# Swaps in an antibody Fv against a bacterial HTH arsR-type domain-containing protein

The target is a bacterial HTH arsR-type domain-containing protein.

Target sequence: MHAFDVLGDPVRRRILELLAGGERSAGEIGAIVQDEFGISQPGVSQHLRVLRESGFATVRAAGTRRLYAVDPAPLQEVDVWLGPFRRFWTQRLDALGTEIARGRRARRTAGEAPEEAAGVPGGSPDSPSS

Starting Fv, with heavy and light chains each numbered sequentially: VH: EVQLVESGGGLVQPDGSLRLSCAVSGYSFSSGKGVNWIRQTPGKGLEWVASVYSLGKTYYNPSVKGRITISRDGSKNTFYLQMNSLRAEDTAVYYCAKLFITPGGGLSEVWGQGTLVTVSS VL: DIQLTQSPSSLSASVGDRVTITCRASKSISDDGVNLLNWYQQKPGRAPKLLIYAANFDLSGVPSRFSGSGSGTDFTLTISSLQPEDFATYYCQQRYFYPRTFGQGTKVEIK

Computed backbone of the complex, before any changes:
């Protein structure tokens, strides 16, 4: 199952959030998820199985308890996938700084459609408005 | 800290109606999280009545299904238990209860003080 | 519906005694190693208090003398050294099936 298919389910996202702060027993996860979503315990166990089989979570025995923890590897794949998009955050910040320093450009002028064609590497976004 | 306060109990005649409220306050993490209603009769012990969950899913004890409706006021963190066609066996102290995650990451369950419903003959 | 049968219905014990209360479910309430049986303590005039979650998960603020064990259909609450403040009624609850159900209670009296 692809990482985004796993993360597409709100219950599985919530379980991963609960595990972000540390290990939790299967019983603790069950309590929280049942109380938040109203699904059955077999439903919780199915989500935990998907998380184990997809590599998002690991489980270890600690006495009579089963402790779940997040495995970051599939989340790192999502992070890699996000890489090309991070420039929209950085570029937006850079563009704001550039617009403050430089002011307007003729970027909307038609003949300079070259400025649109200059799909400009990095620096001339529109000024934001509400 | 998180507190739950039930209200709306009282004396009602058979086949009457009553609306109970559960107000959630403190540590406010969610309009959208659910609540559980539990009742206790003298000498009979504890009985789960109904639950509502954050996605709006509801469950009812078969003993009260069709007569009791659970609902929520999302703007005020208040939950309601509408009770219709009341019977003598509905006489009980009614509690609301909520499981939550403490700031330290642990589990806690908070109950209200209870509100008494008496269905007199 | 899942019946939970507690034993005994009542008991008297002295301070310092080891007390054991059992809860038997009419059907297994275990899933993937999770045993969805809770224990509650209730003192007169007060709301119930959750002591043990999921058979053996201890909660913050609960004295260490309280412990839970068991799996499947058979569960036990143990008070290792009974204290005067432990006078109460104890209930088990299952959360595996709807309707959620409670045991009939065990009243603990201290002599």
């Amino acid at each position: 199952m692809h990482a985004f298919d796993v993360l597409g389910d709100p219950v599985r996202r919530r379980i991963l959030e609960l595990l972000a702060g540390g290990e939790r027993s299967a019983g603790e996860i069950g309590a929280i998820v049942q109380d938040e979503f109203g699904i059955s315990q077999p439903g919780v166990s199915q989500h935990l199985r998907v998380l184990r089989e997809s590599g998002f979570a690991t489980v270890r025995a600690a006495g009579t308890r089963r402790l779940y923890a997040v495995d970051p590897a599939p989340l790192q794949e999502v992070d890699v996938w996000l890489g090309p998009f991070r420039r929209f955050w950085t570029q937006r910040l850079d563009a704001l700084g550039t617009e403050i320093a430089r002011g307007r450009r003729a970027r909307r002028t038609a003949g300079e459609a070259p400025e649109e064609a200059a799909g400009v590497p990095g620096g001339s976004p529109d000024s934001p408005s509400s | 800290e998180v507190q739950l306060v039930e209200s709306g109990g009282g004396l009602v005649q058979p086949d009457g109606s009553l609306r109970l409220s559960c107000a959630v306050s403190g540590y406010s993490f969610s309009s959208g999280k659910g609540v559980n209603w539990i009742r206790q009769t003298p000498g009979k012990g504890l009985e789960w009545v109904a639950s509502v969950y954050s996605l709006g899913k509801t469950y009812y004890n078969p003993s009260v299904k069709g007569r009791i409706t659970i609902s929520r006021d999302g703007s005020k963190n208040t939950f309601y238990l509408q009770m219709n066609s009341l019977r003598a066996e509905d006489t009980a102290v009614y509690y609301c209860a909520k499981l939550f995650i403490t700031p330290g990451g642990g589990l806690s369950e908070v109950w209200g003080q209870g509100t008494l419903v008496t269905v007199s003959s | 519906d899942i019946q939970l049968t507690q034993s005994p219905s009542s008991l008297s014990a002295s301070v310092g005694d080891r007390v054991t209360i059992t809860c038997r479910a009419s059907k297994s309430i275990s899933d993937d190693g999770v045993n969805l049986l809770n224990w509650y303590q209730q003192k007169p005039g007060r709301a119930p208090k959750l002591l043990i979650y999921a058979a053996n998960f201890d909660l913050s603020g609960v004295p260490s003398r309280f412990s839970g064990s068991g799996s499947g259909t058979d569960f036990t609450l143990t008070i290792s050294s009974l204290q005067p403040e432990d006078f109460a009624t104890y209930y088990c609850q299952q959360r595996y099936f709807y309707p959620r159900t409670f045991g009939q209670g065990t009243k603990v009296e201290i002599k």

All structures are computer-generated, and every effect on binding is predicted from them rather than measured.

## 1. Light D32G/R100T

Relative to the starting design, light D32G/R100T is predicted to make the Fv a far poorer binder. Light Asp32 in CDR-L1 originally forms salt bridges with target Arg52 and Arg66, and light Arg100 in CDR-L3 hydrogen-bonds to target Gln34. The candidate cannot be placed reliably on the target. Removing either charged side chain could be responsible, and the starting design remains the current lead.

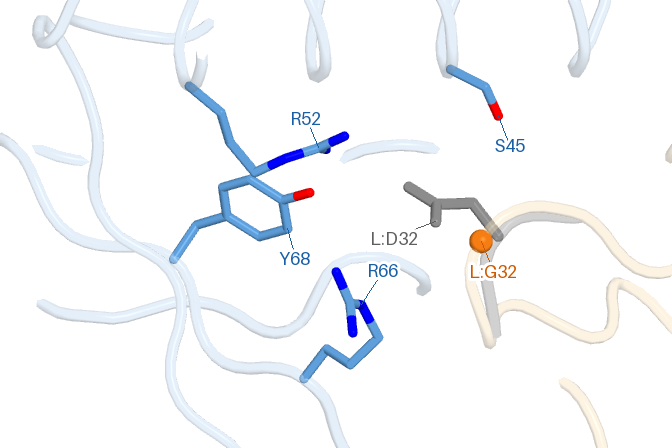
Light D32G, with the old side chain in gray, the new residue in orange, and target Ser45, Arg52, Arg66 and Tyr68 in blue. Throughout, dashed lines are the polar contacts of just the one model drawn; some don't hold up in repeat predictions, and the text doesn't count them.

## 2. Heavy K57F

Heavy K57F is expected to strongly disfavor complex formation. Heavy Lys57 in CDR-H2 only grazes target Phe37 and Gly38, yet with phenylalanine in its place no dependable binding geometry emerges. The lysine's sparse contacts do not explain so large an effect.

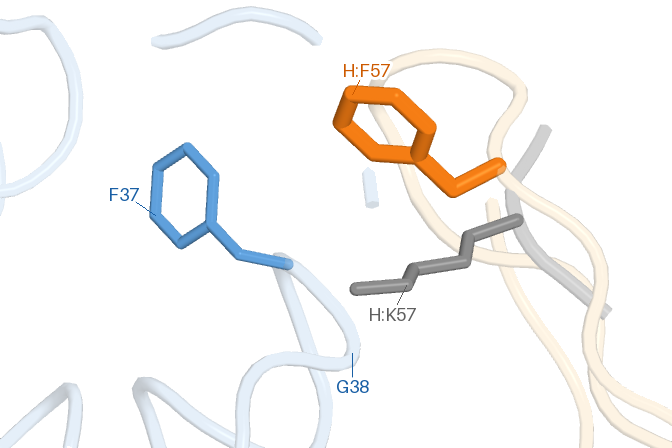
Heavy K57F beside target Phe37 and Gly38.

## 3. Light V34S

The light V34S swap is roughly neutral with respect to predicted affinity. Light Val34 in CDR-L1 rests against target Ala26, Gly27 and Gln41, whereas the smaller, polar serine just brushes Ala26 and Gly27. Elsewhere, light Tyr98 gains a hydrogen bond to the backbone of target Gly38, and heavy Leu55 leaves target Phe37. These changes may offset one another, and the swap is not kept.

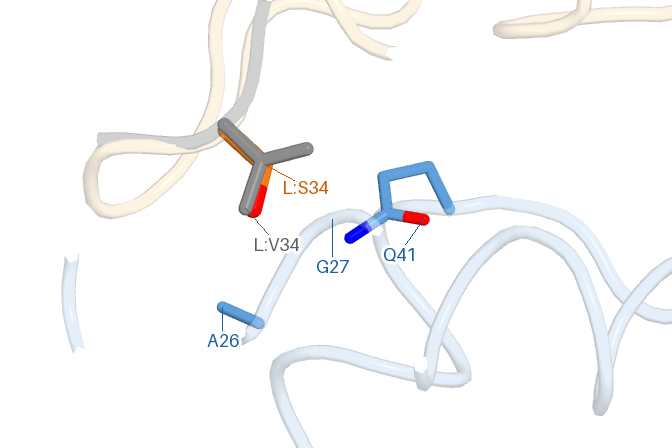
Light V34S with target Ala26, Gly27 and Gln41.

## 4. Heavy G105E

If heavy G105E is made, binding is expected to be poorer. Heavy Gly105 in CDR-H3 hydrogen-bonds through its backbone to target Arg24, but the glutamate candidate has no well-defined placement. Although glutamate could in principle pair with that arginine, this loop also lies against target Glu28, so charge repulsion is one possible cause.

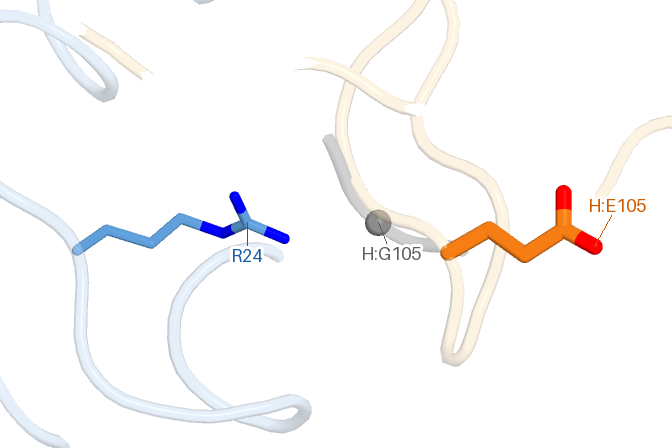
Heavy G105E near target Arg24.

## 5. Light N56L

Compared with the current lead, light N56L gives a binder predicted to be about equivalent. Light Asn56 in CDR-L2 hydrogen-bonds to target Thr64 and, through its backbone, to target Arg65. The nonpolar leucine retains only a faint contact with Thr64, which suggests that these bonds contribute little net stability. Asparagine stays in the current lead.

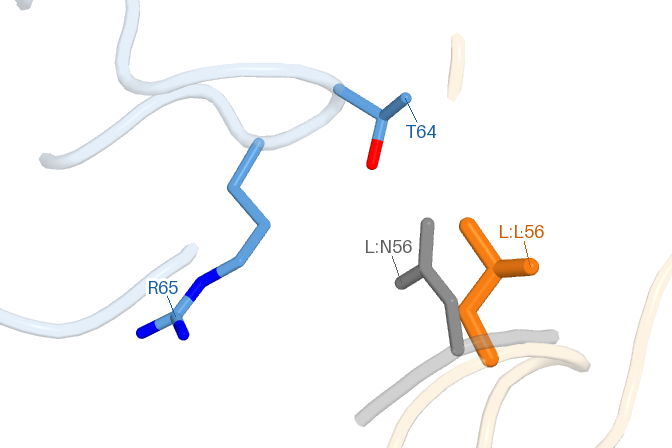
Light N56L with target Thr64 and Arg65.

## 6. Heavy L99A / light Y96W

Heavy L99A / light Y96W is predicted to disfavor complex formation. In the current lead, heavy Leu99 in CDR-H3 lies against target Ala31 and Asp35, and light Tyr96 in CDR-L3 against target Gln41 and Pro42. The candidate's bound arrangement is uncertain. Alanine may leave a gap, or the larger tryptophan ring may fit badly, but the effects cannot be separated.

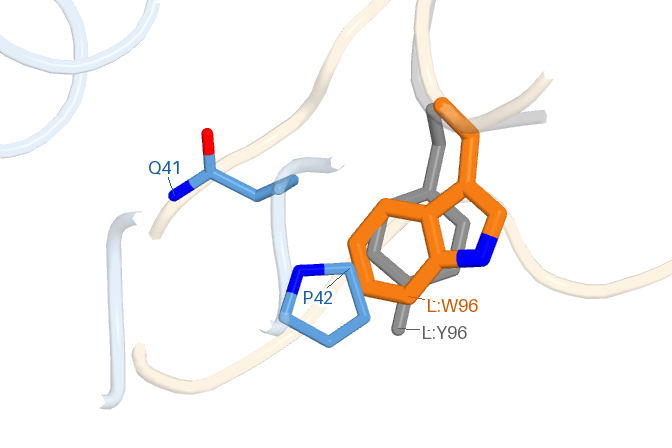
Light Y96W beside target Gln41 and Pro42.

## 7. Heavy G105V / light L36Y

The heavy G105V / light L36Y pair reduces computed affinity. Heavy Val105 lacks the glycine's backbone hydrogen bond to target Arg24. In CDR-L1, light Leu36 contacts target Gln41, while the tyrosine instead lies against target Gln34 and hydrogen-bonds to it.

The Fv also shifts, breaking the hydrogen bond from heavy Asn36 to target Asp35 and parting heavy Leu99 from target Ala31 and heavy Leu107 from target Glu28. The local gain appears too small to repay these losses.

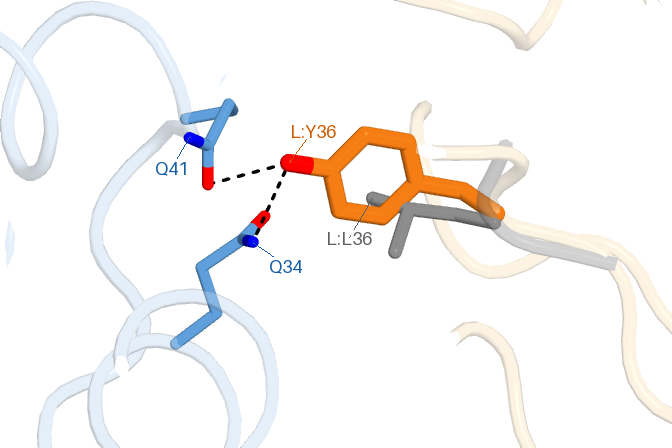
Light L36Y with target Gln34 and Gln41, the previous binder superimposed on the new pose.

## 8. Heavy Y53E

With heavy Y53E, binding is expected to be much poorer. Heavy Tyr53 in CDR-H2 spans target Asp35, Glu36, Phe37 and Gly38, and no trustworthy complex is obtained with glutamate there. The swap probably costs a broad aromatic packing surface while also bringing a negative charge up to acidic target residues.

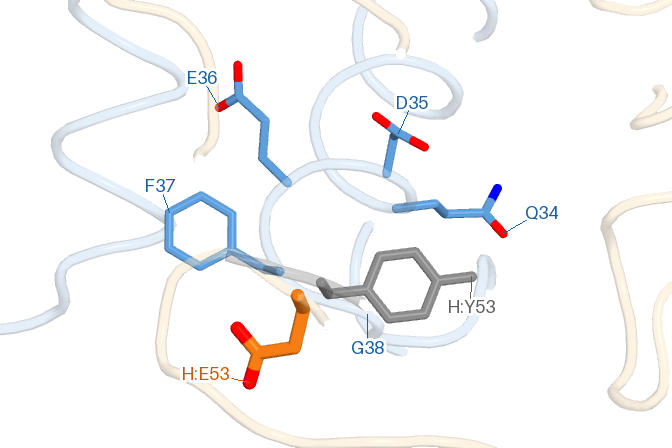
Heavy Y53E along the target segment from Gln34 to Gly38.

## 9. Heavy G105Y

Relative to the current lead, heavy G105Y makes the Fv a comparable binder in the prediction. The tyrosine finds no lasting partner, the backbone hydrogen bond to target Arg24 disappears, and heavy Leu107 leaves target Glu28 and Ile32.

In possible compensation, light Asp32 hydrogen-bonds to target Tyr68, light Tyr98 bonds to the backbone of target Gly38, and heavy Lys33 no longer sits near the like-charged target Arg14. Glycine thus seems dispensable here, although the swap is not adopted.

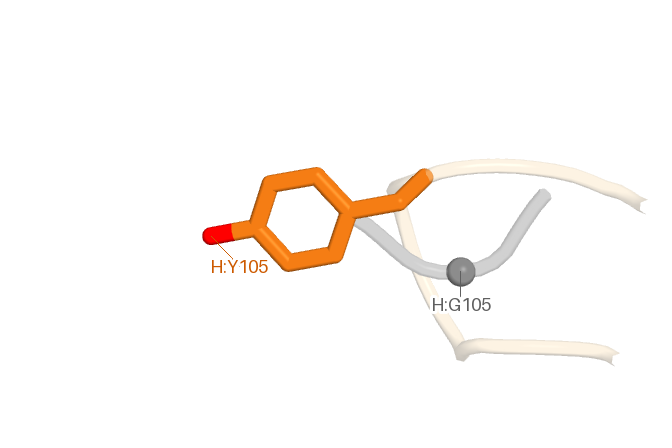
Heavy G105Y, with the previous binder overlaid on the new pose and no target residue near enough to draw.

## 10. Heavy L99H / light R100H

Heavy L99H / light R100H is predicted to weigh heavily against complex formation. The swaps replace the leucine that meets target Ala31 and Asp35 and the arginine that hydrogen-bonds to target Gln34, and the resulting complex is too uncertain to read. Histidine is more polar than leucine and shorter than arginine, so it may be a poor substitute at either site.

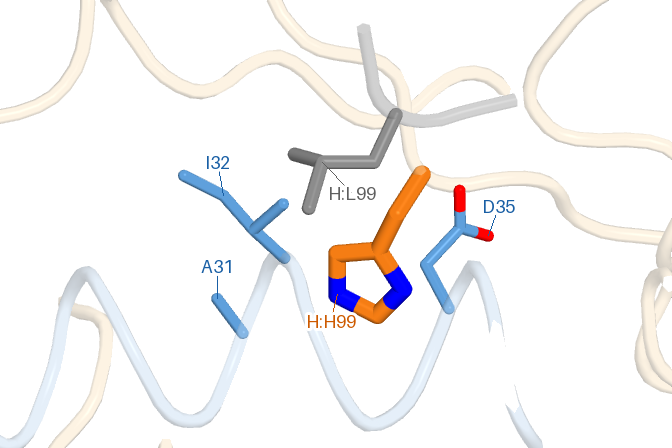
Heavy L99H with target Ala31, Ile32 and Asp35.

## 11. Light V34Y/R100N

The light V34Y/R100N pair sharply reduces predicted affinity. No reliable placement is found for the candidate. Tyrosine may crowd the valine's site against target Ala26, Gly27 and Gln41, and asparagine may be too short to reach target Gln34 as the arginine does. Every candidate lacking light Arg100 has fared far worse, which implicates that residue, though each also carries another swap.

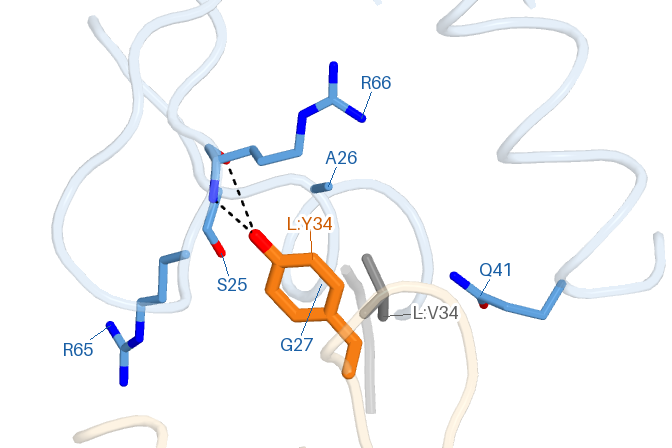
Light V34Y amid target Ser25, Ala26, Gly27, Gln41, Arg65 and Arg66.

## 12. Heavy S54I / light N56D

If heavy S54I / light N56D is made, binding is expected to be better. In CDR-H2, heavy Ile54 keeps the backbone-to-backbone hydrogen bond with target Glu36 and trades the serine's side-chain bond to that backbone for packing against target Glu36 and Phe37. Neighboring heavy Leu55 loses its contact with Phe37.

Light Asp56 keeps the backbone bond to target Arg65 and exchanges the bond to target Thr64 for a salt bridge with Arg65. The nonpolar packing, the charge pairing or both may account for the gain. This candidate becomes the current lead.

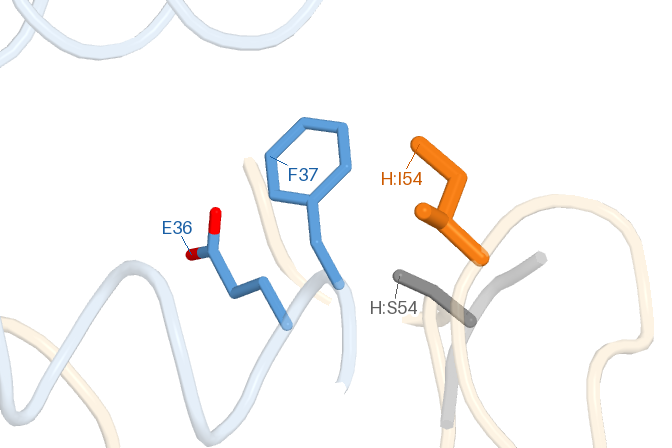
Heavy S54I beside target Glu36 and Phe37.

## 13. Heavy Y53L / light V34I

Against the current lead, heavy Y53L / light V34I yields a poorer predicted binder. Heavy Leu53 only skims the target stretch from Asp35 to Gly38 that the tyrosine covers. Light Ile34 still meets target Gly27 and Gln41 but exchanges Ala26 for Ala31.

The Fv moves, bringing heavy Leu55 onto target Phe37 and heavy Ile101 onto target Leu18 and Arg24. Target Asp35, however, loses its hydrogen bond with heavy Asn36 and its salt bridge with heavy Lys98. Loss of the aromatic ring is a plausible cause, although the light swap may contribute.

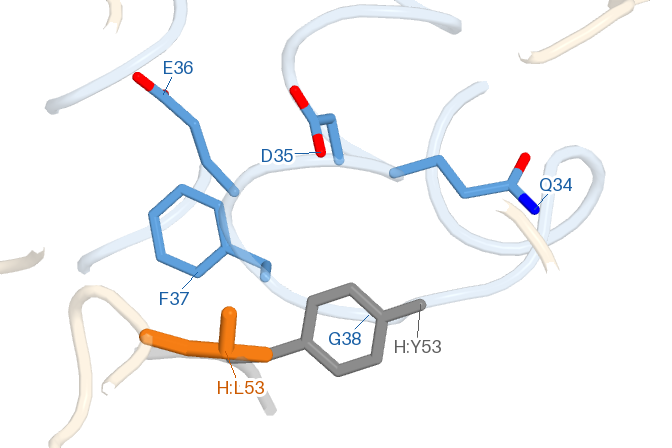
Heavy Y53L with target Gln34 through Gly38.

## 14. Light F57L/R95K

Light F57L/R95K is expected to favor complex formation. In CDR-L2, light Phe57 rests only on target Arg65, whereas leucine also reaches target Gly27 and Glu28. In CDR-L3, light Arg95 makes marginal contact with target Gln34 and Asp35, whereas lysine forms a salt bridge with Asp35.

Both swaps preserve general chemical character, so the benefit probably comes from better fit at one or both sites. Both are carried into the current lead.

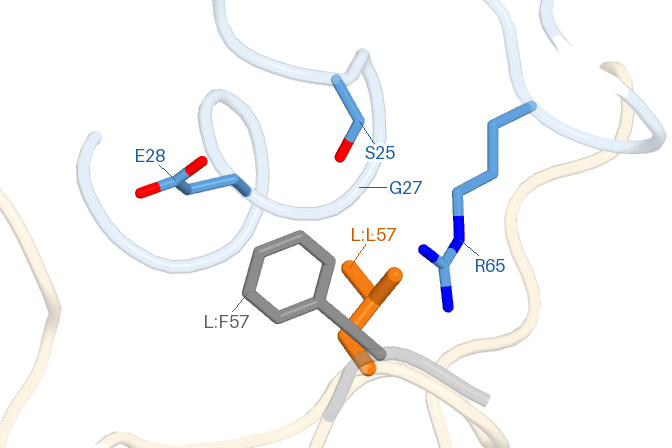
Light F57L with target Ser25, Gly27, Glu28 and Arg65.

## 15. Heavy G34N

The heavy G34N swap enhances modelled affinity. Heavy Gly34 in CDR-H1 has no persistent contact, but asparagine hydrogen-bonds to both the backbone and the side chain of target Asp35 and lies against target Glu36. Its neutral amide appears well suited to donating hydrogen bonds at this acidic patch.

Heavy Leu55 also gains contact with target Pro10, and heavy Ile101 with target Leu18. Heavy Lys98 gives up its hydrogen bond and salt bridge to target Asp35, and heavy Leu107 leaves target Glu28. The swap joins the current lead.

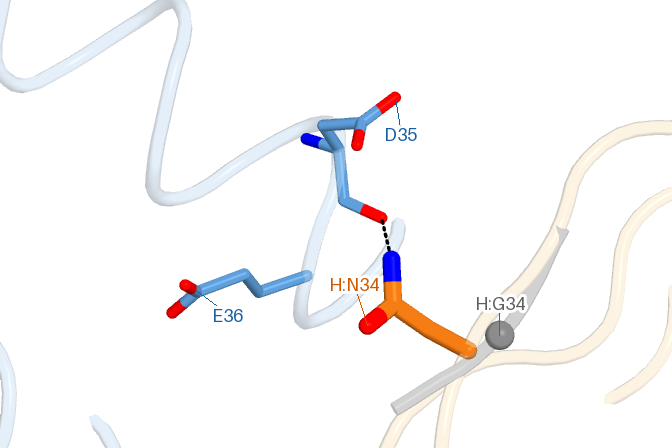
Heavy G34N beside target Asp35 and Glu36.

## 16. Heavy F29W/G105R

With heavy F29W/G105R, binding is predicted to be poorer. Heavy Phe29 in CDR-H1 lies against target Arg14, and heavy Gly105 bonds through its backbone to target Arg24, but neither replacement engages the target consistently. Heavy Ile101 moves from target Leu18 to Arg24, light Asp32 loses its salt bridge with target Arg66, and light Ala54 leaves target Gly27. The larger side chains seem to cost contacts without supplying their own, and the pair is dropped.

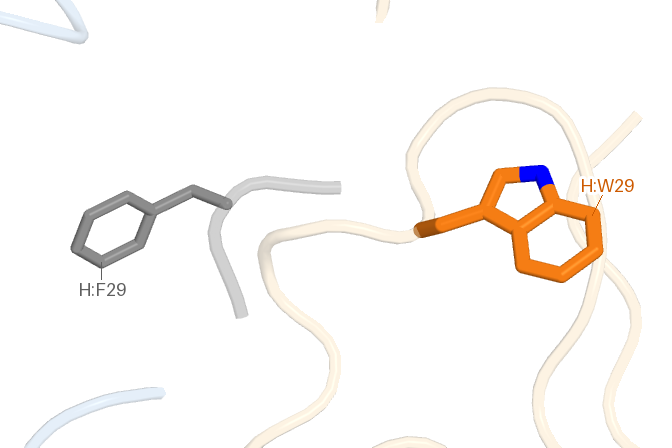
Heavy F29W, with the previous binder superimposed on the new pose and no target residue within drawing range.

## 17. Heavy Y53G/I101L

Relative to the current lead, heavy Y53G/I101L is computed to make the Fv a poorer binder. Heavy Gly53 retains only glancing contact with target Glu36 and Phe37, and heavy Leu101 in CDR-H3 keeps target Ile32 but loses Leu18. Heavy Tyr59 gains contacts with target Phe37 and Gly38, and heavy Leu107 regains target Glu28, but the salt bridge from light Lys95 to target Asp35 breaks. Reduced packing at either swapped site could underlie the decline, and neither swap is kept.

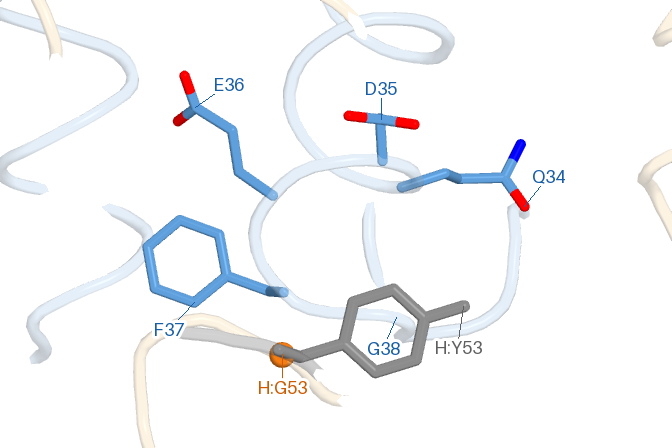
Heavy Y53G along target Gln34 through Gly38.

## The final design and what the target favors

The best design is candidate 15, which carries heavy G34N/S54I and light N56D/F57L/R95K. It is predicted to bind far better than the starting Fv, and its interface is modelled with confidence.

Final sequence: VH: EVQLVESGGGLVQPDGSLRLSCAVSGYSFSSGKNVNWIRQTPGKGLEWVASVYILGKTYYNPSVKGRITISRDGSKNTFYLQMNSLRAEDTAVYYCAKLFITPGGGLSEVWGQGTLVTVSS VL: DIQLTQSPSSLSASVGDRVTITCRASKSISDDGVNLLNWYQQKPGRAPKLLIYAADLDLSGVPSRFSGSGSGTDFTLTISSLQPEDFATYYCQQKYFYPRTFGQGTKVEIK

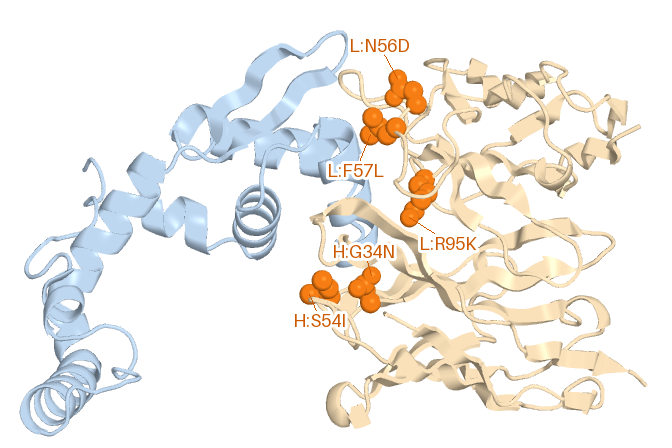
The final complex, with the target in pale blue, the binder in pale orange and the side chains that differ from the start as orange spheres.

The predictions favor a binder centered on target Asp35 to Gly38. Target Asp35 takes hydrogen bonds from heavy Asn34 and Asn36 and a salt bridge from light Lys95. An aromatic ring at heavy 53 covers the segment, with branched nonpolar residues at heavy 54 and 55 against target Phe37. Nearby, aliphatic heavy Leu99, Ile101 and Leu107 together cover target Leu18, Ala31 and Ile32.

On the light chain, the favored arrangement places acidic residues at 32 and 56 against target Arg66 and Arg65, leucine at 57 against target Gly27 and Glu28, and tyrosine at 96 against target Gln41 and Pro42. Of the retained swaps, only heavy G34N is assessed alone.

The predictions argue against glutamate at heavy 53 or 105, phenylalanine at heavy 57 and, on evidence from paired swaps, shrinking heavy Tyr53 or replacing heavy Leu99 or light Arg100. Serine at light 34, leucine at light 56 and tyrosine at heavy 105 are tolerated in the starting design but bring no predicted gain.